# Editing a minibinder against a Papilio odorant-binding protein

The target is general odorant-binding protein 2-like from Papilio.

Target sequence: MDMGLLHWCLSCALAGLALTAAPAAATAEIMSHVTAHFGQTLEECREESGLTMDMMEAFAHYWSEDFGKATVQREFGCALICMSHKFSLLQDDVRLHHLNMDDYIRSFPNGELLSTKMVSMIHECERQYDSVEDDCDRIVDVSLCFRSAAQREGIAPNLAMVEAALEQYT

Starting binder sequence: EEEKKAIKKVKKKLKKFIRILEEGKSNTPEFEKDMDELFSFLRSSKELSSSNKFLFLFYLNILEFFYKKQ

This is the structural model for those sequences.
């Protein structure tokens, strides 16, 4: 086997791995910044939404393996609507405002790497649950759908995400 | 003020836990006890706002997930 060919094959494999790993790592970092910033509006929205301290504690488990429909309440969806309104992320019909969401994600360092993908993933989840009439219940379903999609895409939170979020916490 | 001091304390503890998990040194009774103590502090804290309690509990639950995977 020619040494030059082996070197070329190894270089291509490393380049391919780097491209795959880089989008995933950058995405997790962006998710940490978005989560930290978005979550800071929770205090303003919790009482208005009827969200109790017990419900807030359940929500803190959002990314855990056993989090799902049985562990969340309608008030969680109502809180997400209130929080999303703080950044104008929803249209009048309580569906994602695509341009505003894109702008919001892009406002974070390297956010352009994730913005189109996140907007697309949320939109697909909205299509799936479009028949759910209650806005709060629908947002719960959309959020859980997005969580599952993010886990499948490898952009769910990791230790590096938490470390990055802590460094930006004031 | 009391909240800023509590925030610095929690951030320091969380960073320490991350380091321990990254180094693979979390398999000790002391680590599990230290994590349980932070959970208890966060749940009962009067110094932290509800938003800060939520965010720190959120981060601590992610760390617990990785602890259980080790």
């Amino acid at each position: 086997m020619d040494m030059g060919l082996l070197h070329w094959c190894l270089s291509c494999a490393l380049a391919g791995l780097a491209l795959t790993a880089a989008p995933a790592a950058a995405t997790a970092e962006i998710m940490s910044h978005v989560t930290a910033h978005f979550g800071q509006t929770l205090e303003e929205c919790r009482e208005e939404s009827g969200l109790t301290m017990d419900m807030m504690e359940a929500f803190a488990h959002y990314w855990s393996e056993d989090f799902g429909k049985a562990t969340v309440q309608r008030e969680f969806g109502c809180a997400l609507i209130c929080m999303s309104h703080k950044f104008s992320l929803l249209q009048d019909d309580v569906r994602l405002h695509h341009l505003n969401m894109d702008d919001y994600i892009r406002s974070f360092p390297n956010g352009e790497l994730l913005s189109t993908k996140m907007v697309s993933m949320i939109h697909e989840c909205e299509r799936q649950y479009d028949s759910v009439e209650d806005d709060c219940d629908r947002i719960v379903d959309v959020s859980l759908c997005f969580r599952s999609a993010a886990q499948r895409e490898g952009i769910a939170p990791n230790l590096a995400m938490v470390e990055a979020a802590l460094e930006q916490y004031t | 003020e009391e909240e800023k001091k509590a925030i610095k304390k929690v951030k320091k503890k969380l960073k320490k836990f991350i380091r321990i998990l990254e180094e693979g040194k979390s398999n000790t009774p002391e680590f599990e006890k230290d994590m349980d103590e932070l959970f208890s502090f966060l749940r009962s804290s009067k110094e932290l706002s509800s938003s800060n309690k939520f965010l720190f509990l959120f981060y601590l639950n992610i760390l617990e997930f990785f602890y259980k995977k080790q």

All structures and binding effects here are computed predictions, not measurements.

## I18K and S50D

Together, binder edits I18K and S50D are predicted to weaken binding greatly, leaving no reliable pose. I18, in helix 1, lies against target V162 and E163, while S50, in helix 3, only grazes target E43 and M53. Lysine may spoil a greasy contact and aspartate may repel target E43, but the two effects cannot be separated.

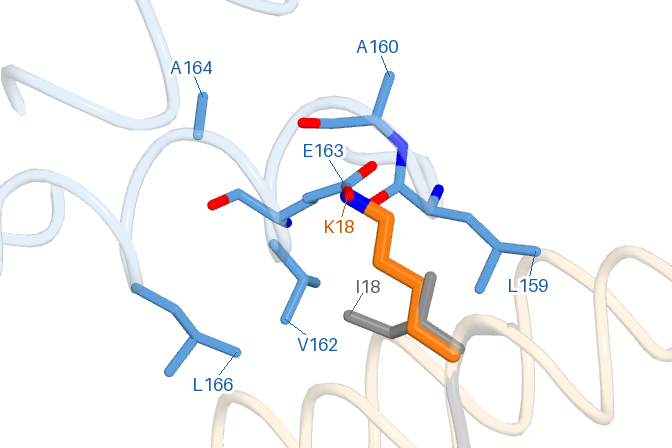
I18K laid onto the earlier pose near target V162, E163 and L166, with the old side chain gray, the new one orange and target residues blue. Throughout, dashed lines are the polar contacts of just the one model drawn; a bond that most other predictions lack is treated as absent in the text.

## E22A and I62Y

The variant with E22A and I62Y is predicted to be strongly deleterious, and its placement is uncertain. Removing E22 from helix 1 should relieve repulsion from target E163. Suspicion therefore falls on position 62 in helix 3, where tyrosine may be too bulky for isoleucine's place against target P157 and V162.

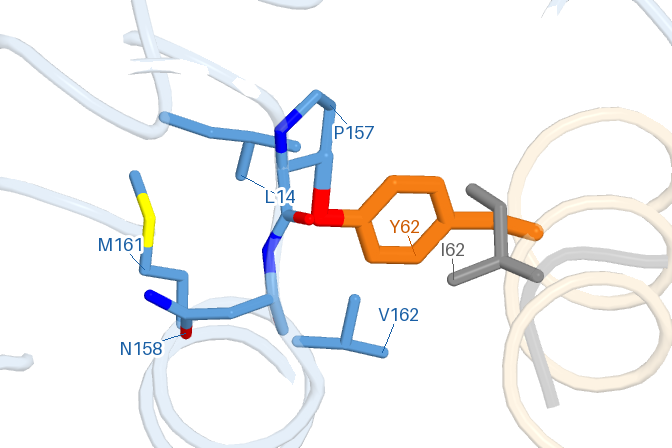
I62Y beside target P157, N158, M161 and V162.

## F65I

F65I is predicted to strengthen binding greatly. In helix 3, F65 rests against the acidic target E65, whereas isoleucine meets target W63 and S64. Binder N61 also gains a hydrogen bond to the backbone of target A60. The smaller, branched side chain probably fits this target loop better. This becomes the best design so far.

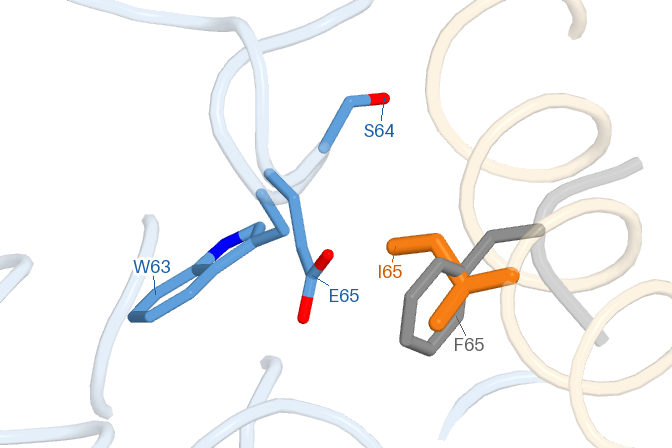
F65I with target W63, S64 and E65.

## L55K and F58T

Combining L55K and F58T in helix 3 is predicted to weaken binding. L55 touches target T35 and Y169, but lysine keeps only T35. F58 covers target A60 and W63, while threonine hardly reaches A60. Both edits trade hydrophobic surface for polarity, so either could be responsible.

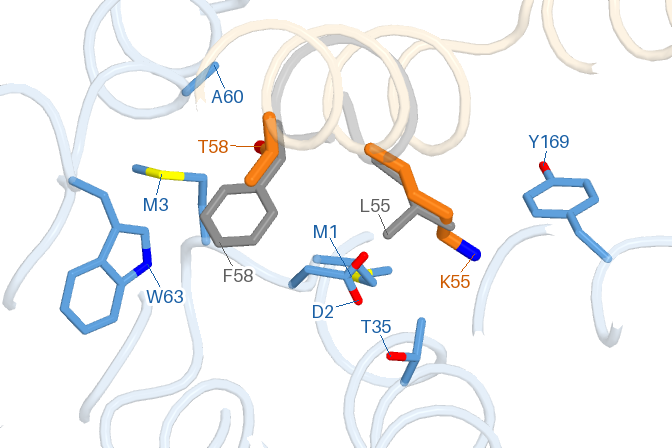
L55K and F58T near target T35, A60, W63 and Y169.

## L55K and F56Q

Paired with F56Q, L55K is again predicted to be deleterious. This time lysine keeps target Y169 and loses T35. Glutamine gives up F56's light contact with target L166 and Y169. Binder N61 also loses its bond to target A60, and binder L63 leaves target V162. The shared lysine is a suspect, though it is never tested alone.

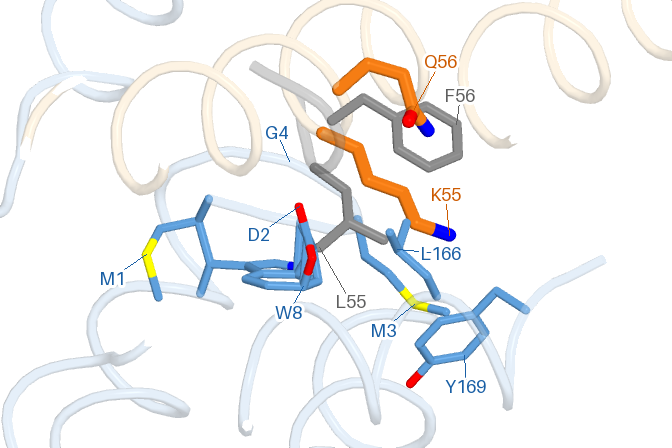
L55K and F56Q near target L166 and Y169.

## F66M

F66M is predicted to be neutral. Late in helix 3, methionine touches target N158 and L159 just as phenylalanine does, suggesting that a ring is unnecessary here. The best design so far keeps F66.

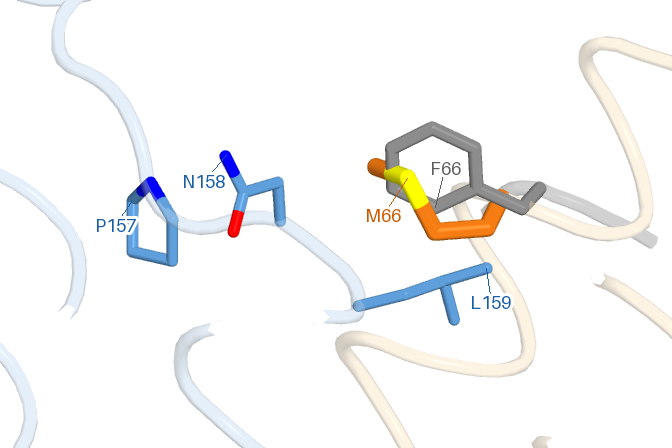
F66M beside target P157, N158 and L159.

## L14K and I62W

With L14K and I62W, binding is predicted to weaken sharply, and no dependable pose emerges. Lysine puts a charge where binder L14, in helix 1, meets target L166. Tryptophan adds considerable bulk against target P157 and V162. The result echoes the I62Y variant, although both aromatics arrive with a second edit.

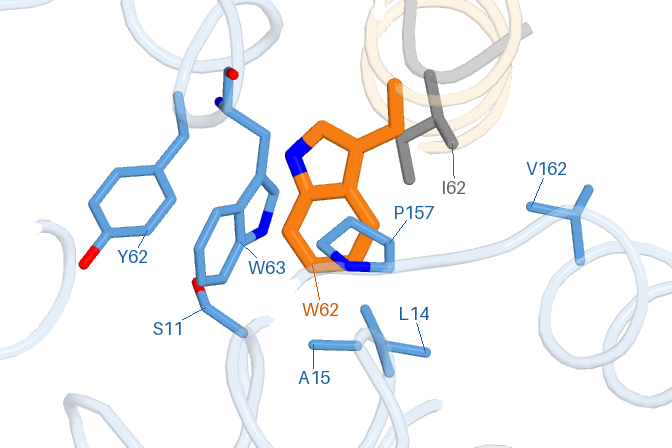
I62W laid onto the earlier pose among target W63, P157 and V162.

## S49L and F54N

S49L plus F54N is predicted to be highly deleterious, with the binder's position left unresolved. S49 sits in a loop and has no lasting target contact. F54, in helix 3, nestles among target L42, M56, F59 and A60. A small polar asparagine would fill that hydrophobic patch poorly, making F54N the likelier cause.

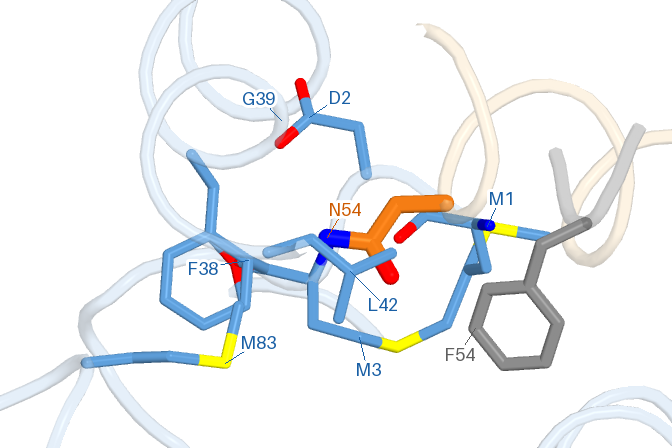
F54N laid onto the earlier pose near target F38, G39 and L42.

## I62T

On its own, I62T is predicted to weaken binding. Threonine keeps target V162 but exchanges P157 for N158. Other contacts shift too: binder N61 gains a hydrogen bond to target S64, while binder K11 loses one to the backbone of target L166. Isoleucine's larger nonpolar surface seems to suit this site better.

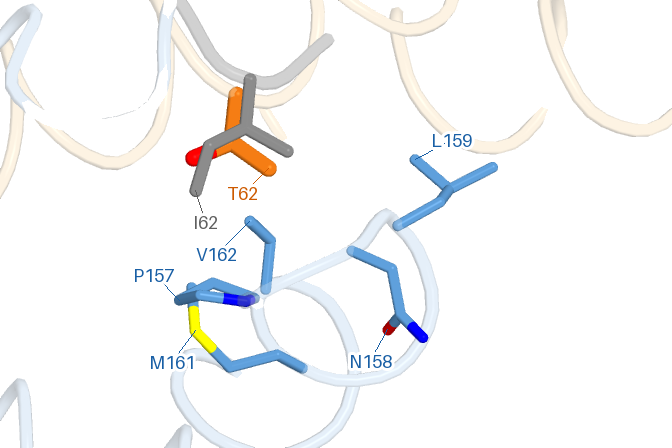
I62T with target P157, N158 and V162.

## L57F and Y59A

A large weakening of binding is predicted for L57F with Y59A, both in helix 3. Phenylalanine improves on leucine's faint contact with target A60 and adds target E57. However, Y59 lies against target V162 and A165, and alanine only skims V162 and L166. Losing the ring plausibly outweighs the added contact.

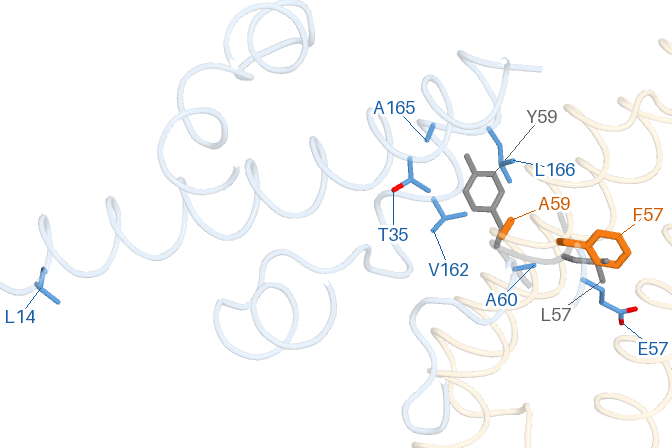
L57F and Y59A near target E57, A60, V162 and A165.

## L14M and S50T

L14M with S50T is predicted to be beneficial. Methionine preserves the contact with target L166. Threonine retains the hydrogen bond that S50 makes to target E43 in the best design so far, and also reaches target M56, probably through its extra methyl group. Neither edit is isolated, and both are carried forward.

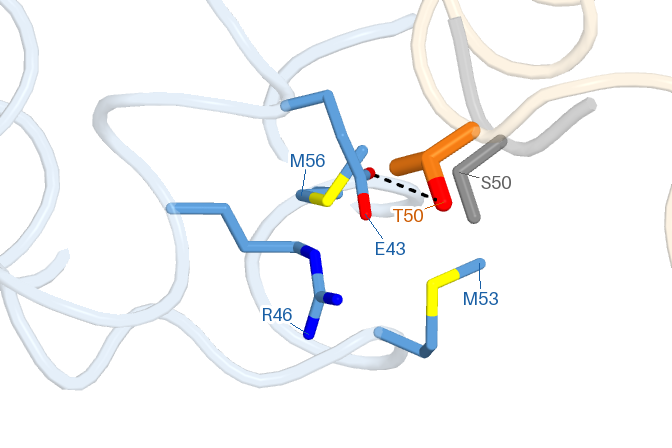
S50T among target E43, R46, M53 and M56.

## K11V and F58L

K11V and F58L together are predicted to strengthen binding. In helix 1, valine still touches target L166 and Y169, though lysine's hydrogen bond to the Y169 backbone disappears. Leucine keeps target A60 but releases T35 and W63.

These local losses do not explain the gain. The binder may instead seat better, since the backbones of its T50 and S51 now hydrogen-bond to target E43, and its N52 bonds to target Q40. Both edits join the best design so far.

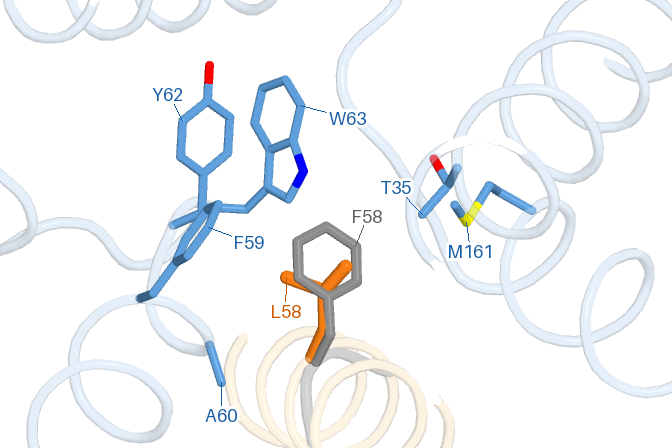
F58L near target T35, A60 and W63.

## R43K and L63R

The pair R43K and L63R is predicted to weaken binding substantially. Lysine, in helix 2, maintains arginine's salt bridge with target E57. In helix 3, the new arginine abandons L63's contact with target V162, and binder N52 loses its hydrogen bonds to target Q40 and Y169. Putting a charge at hydrophobic position 63 is the more plausible cause.

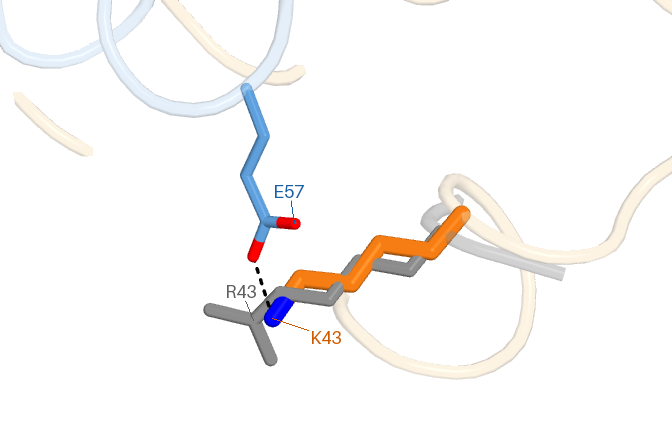
R43K with target E57.

## M14Y and L55T

Introducing M14Y and L55T is predicted to be strongly deleterious. Tyrosine still meets target L166, but binder K15 loses that contact and its salt bridge to target E167. L55 now lies along target T35, A36 and G39, whereas threonine merely brushes target Y169. Crowding at 14, lost hydrophobic surface at 55, or both could account for this.

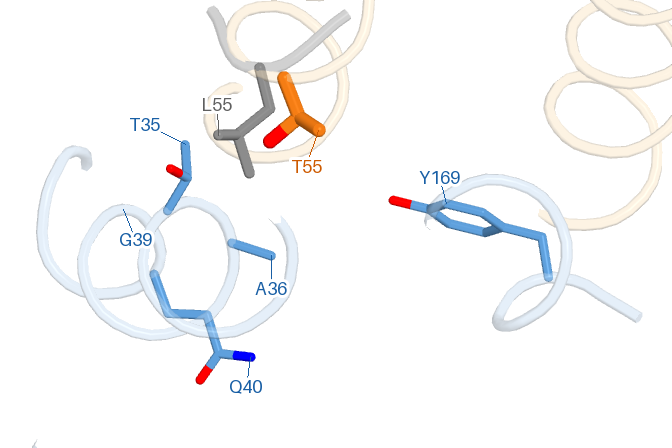
L55T near target T35, A36, G39 and Y169.

## M14A and N61P

Binding is predicted to weaken greatly with M14A and N61P. Alanine still touches target L166, though with less side chain to offer. Proline contacts target A60 but cannot reproduce N61's hydrogen bonds to target H61 and the A60 backbone. It may also distort helix 3, consistent with binder S51 losing target Q40.

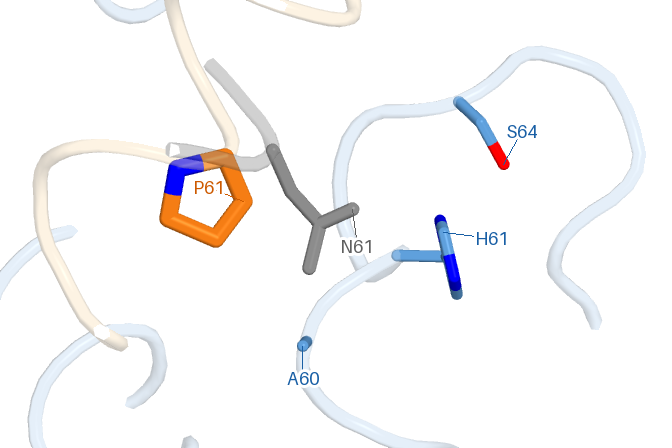
N61P beside target A60, H61 and S64.

## T50Y and F66V

T50Y with F66V is predicted to leave binding about the same. Tyrosine loses threonine's hydrogen bonds to target E43 and its contact with L42, but spreads onto target R46 and M53. Valine retains only a faint contact with target L159. Gains and losses may cancel, or both positions may be tolerant. Neither edit is kept.

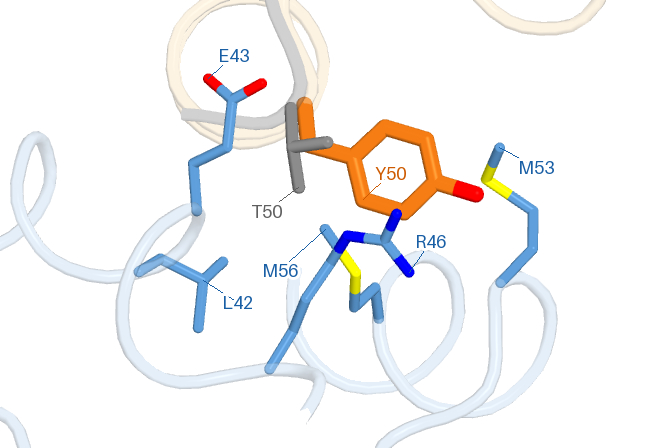
T50Y among target E43, R46, M53 and M56.

## R43A

R43A is predicted to be neutral. Alanine removes the salt bridge and scarcely reaches target E57. That charge pair apparently contributes little, perhaps because water competes for both partners. R43 stays.

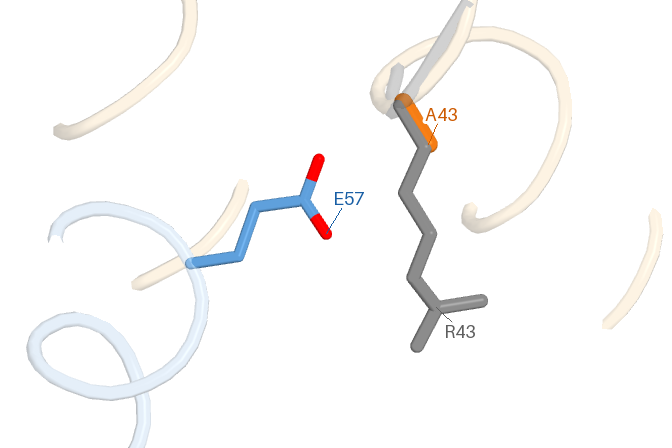
R43A with target E57.

## The resulting design

The best design overall carries K11V, L14M, S50T, F58L and F65I. It is predicted to bind far more strongly than the starting design, with a confidently modelled interface.

Final binder sequence: EEEKKAIKKVVKKMKKFIRILEEGKSNTPEFEKDMDELFSFLRSSKELSTSNKFLFLLYLNILEIFYKKQ

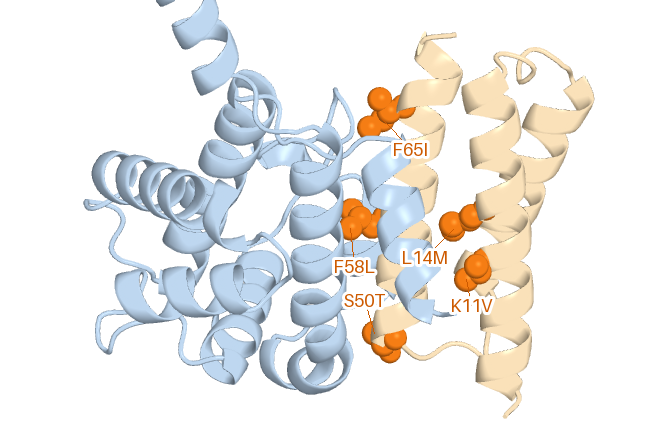
The final complex, with the target pale blue, the binder pale orange and side chains that differ from the start as orange spheres.

## What this target wants from a binder

The predictions favor a largely hydrophobic helix 3. Binder F54 occupies the patch around target L42, M56 and F59, L55 lies along target T35 to G39, and Y59, I62 and L63 gather around target V162. Helix 1 adds V11 and M14 against target L166, and I18 against V162.

Medium-sized aliphatic side chains are favored at binder positions 58, 62 and 65. Single edits support isoleucine over phenylalanine at 65 and over threonine at 62, while most other preferences are inferred from paired edits. Among polar contacts, the models favor keeping N61 for target A60 and H61, and the hydrogen bonds from binder residues 50 to 52 to target Q40 and E43, although the T50Y variant loses some without an overall cost.

The predictions argue against charged or small polar replacements at binder positions 14, 18, 54, 55, 58 and 63, aromatics at 14 or 62, alanine at 59, and proline at 61. Binder positions 43 and 66 appear the most forgiving.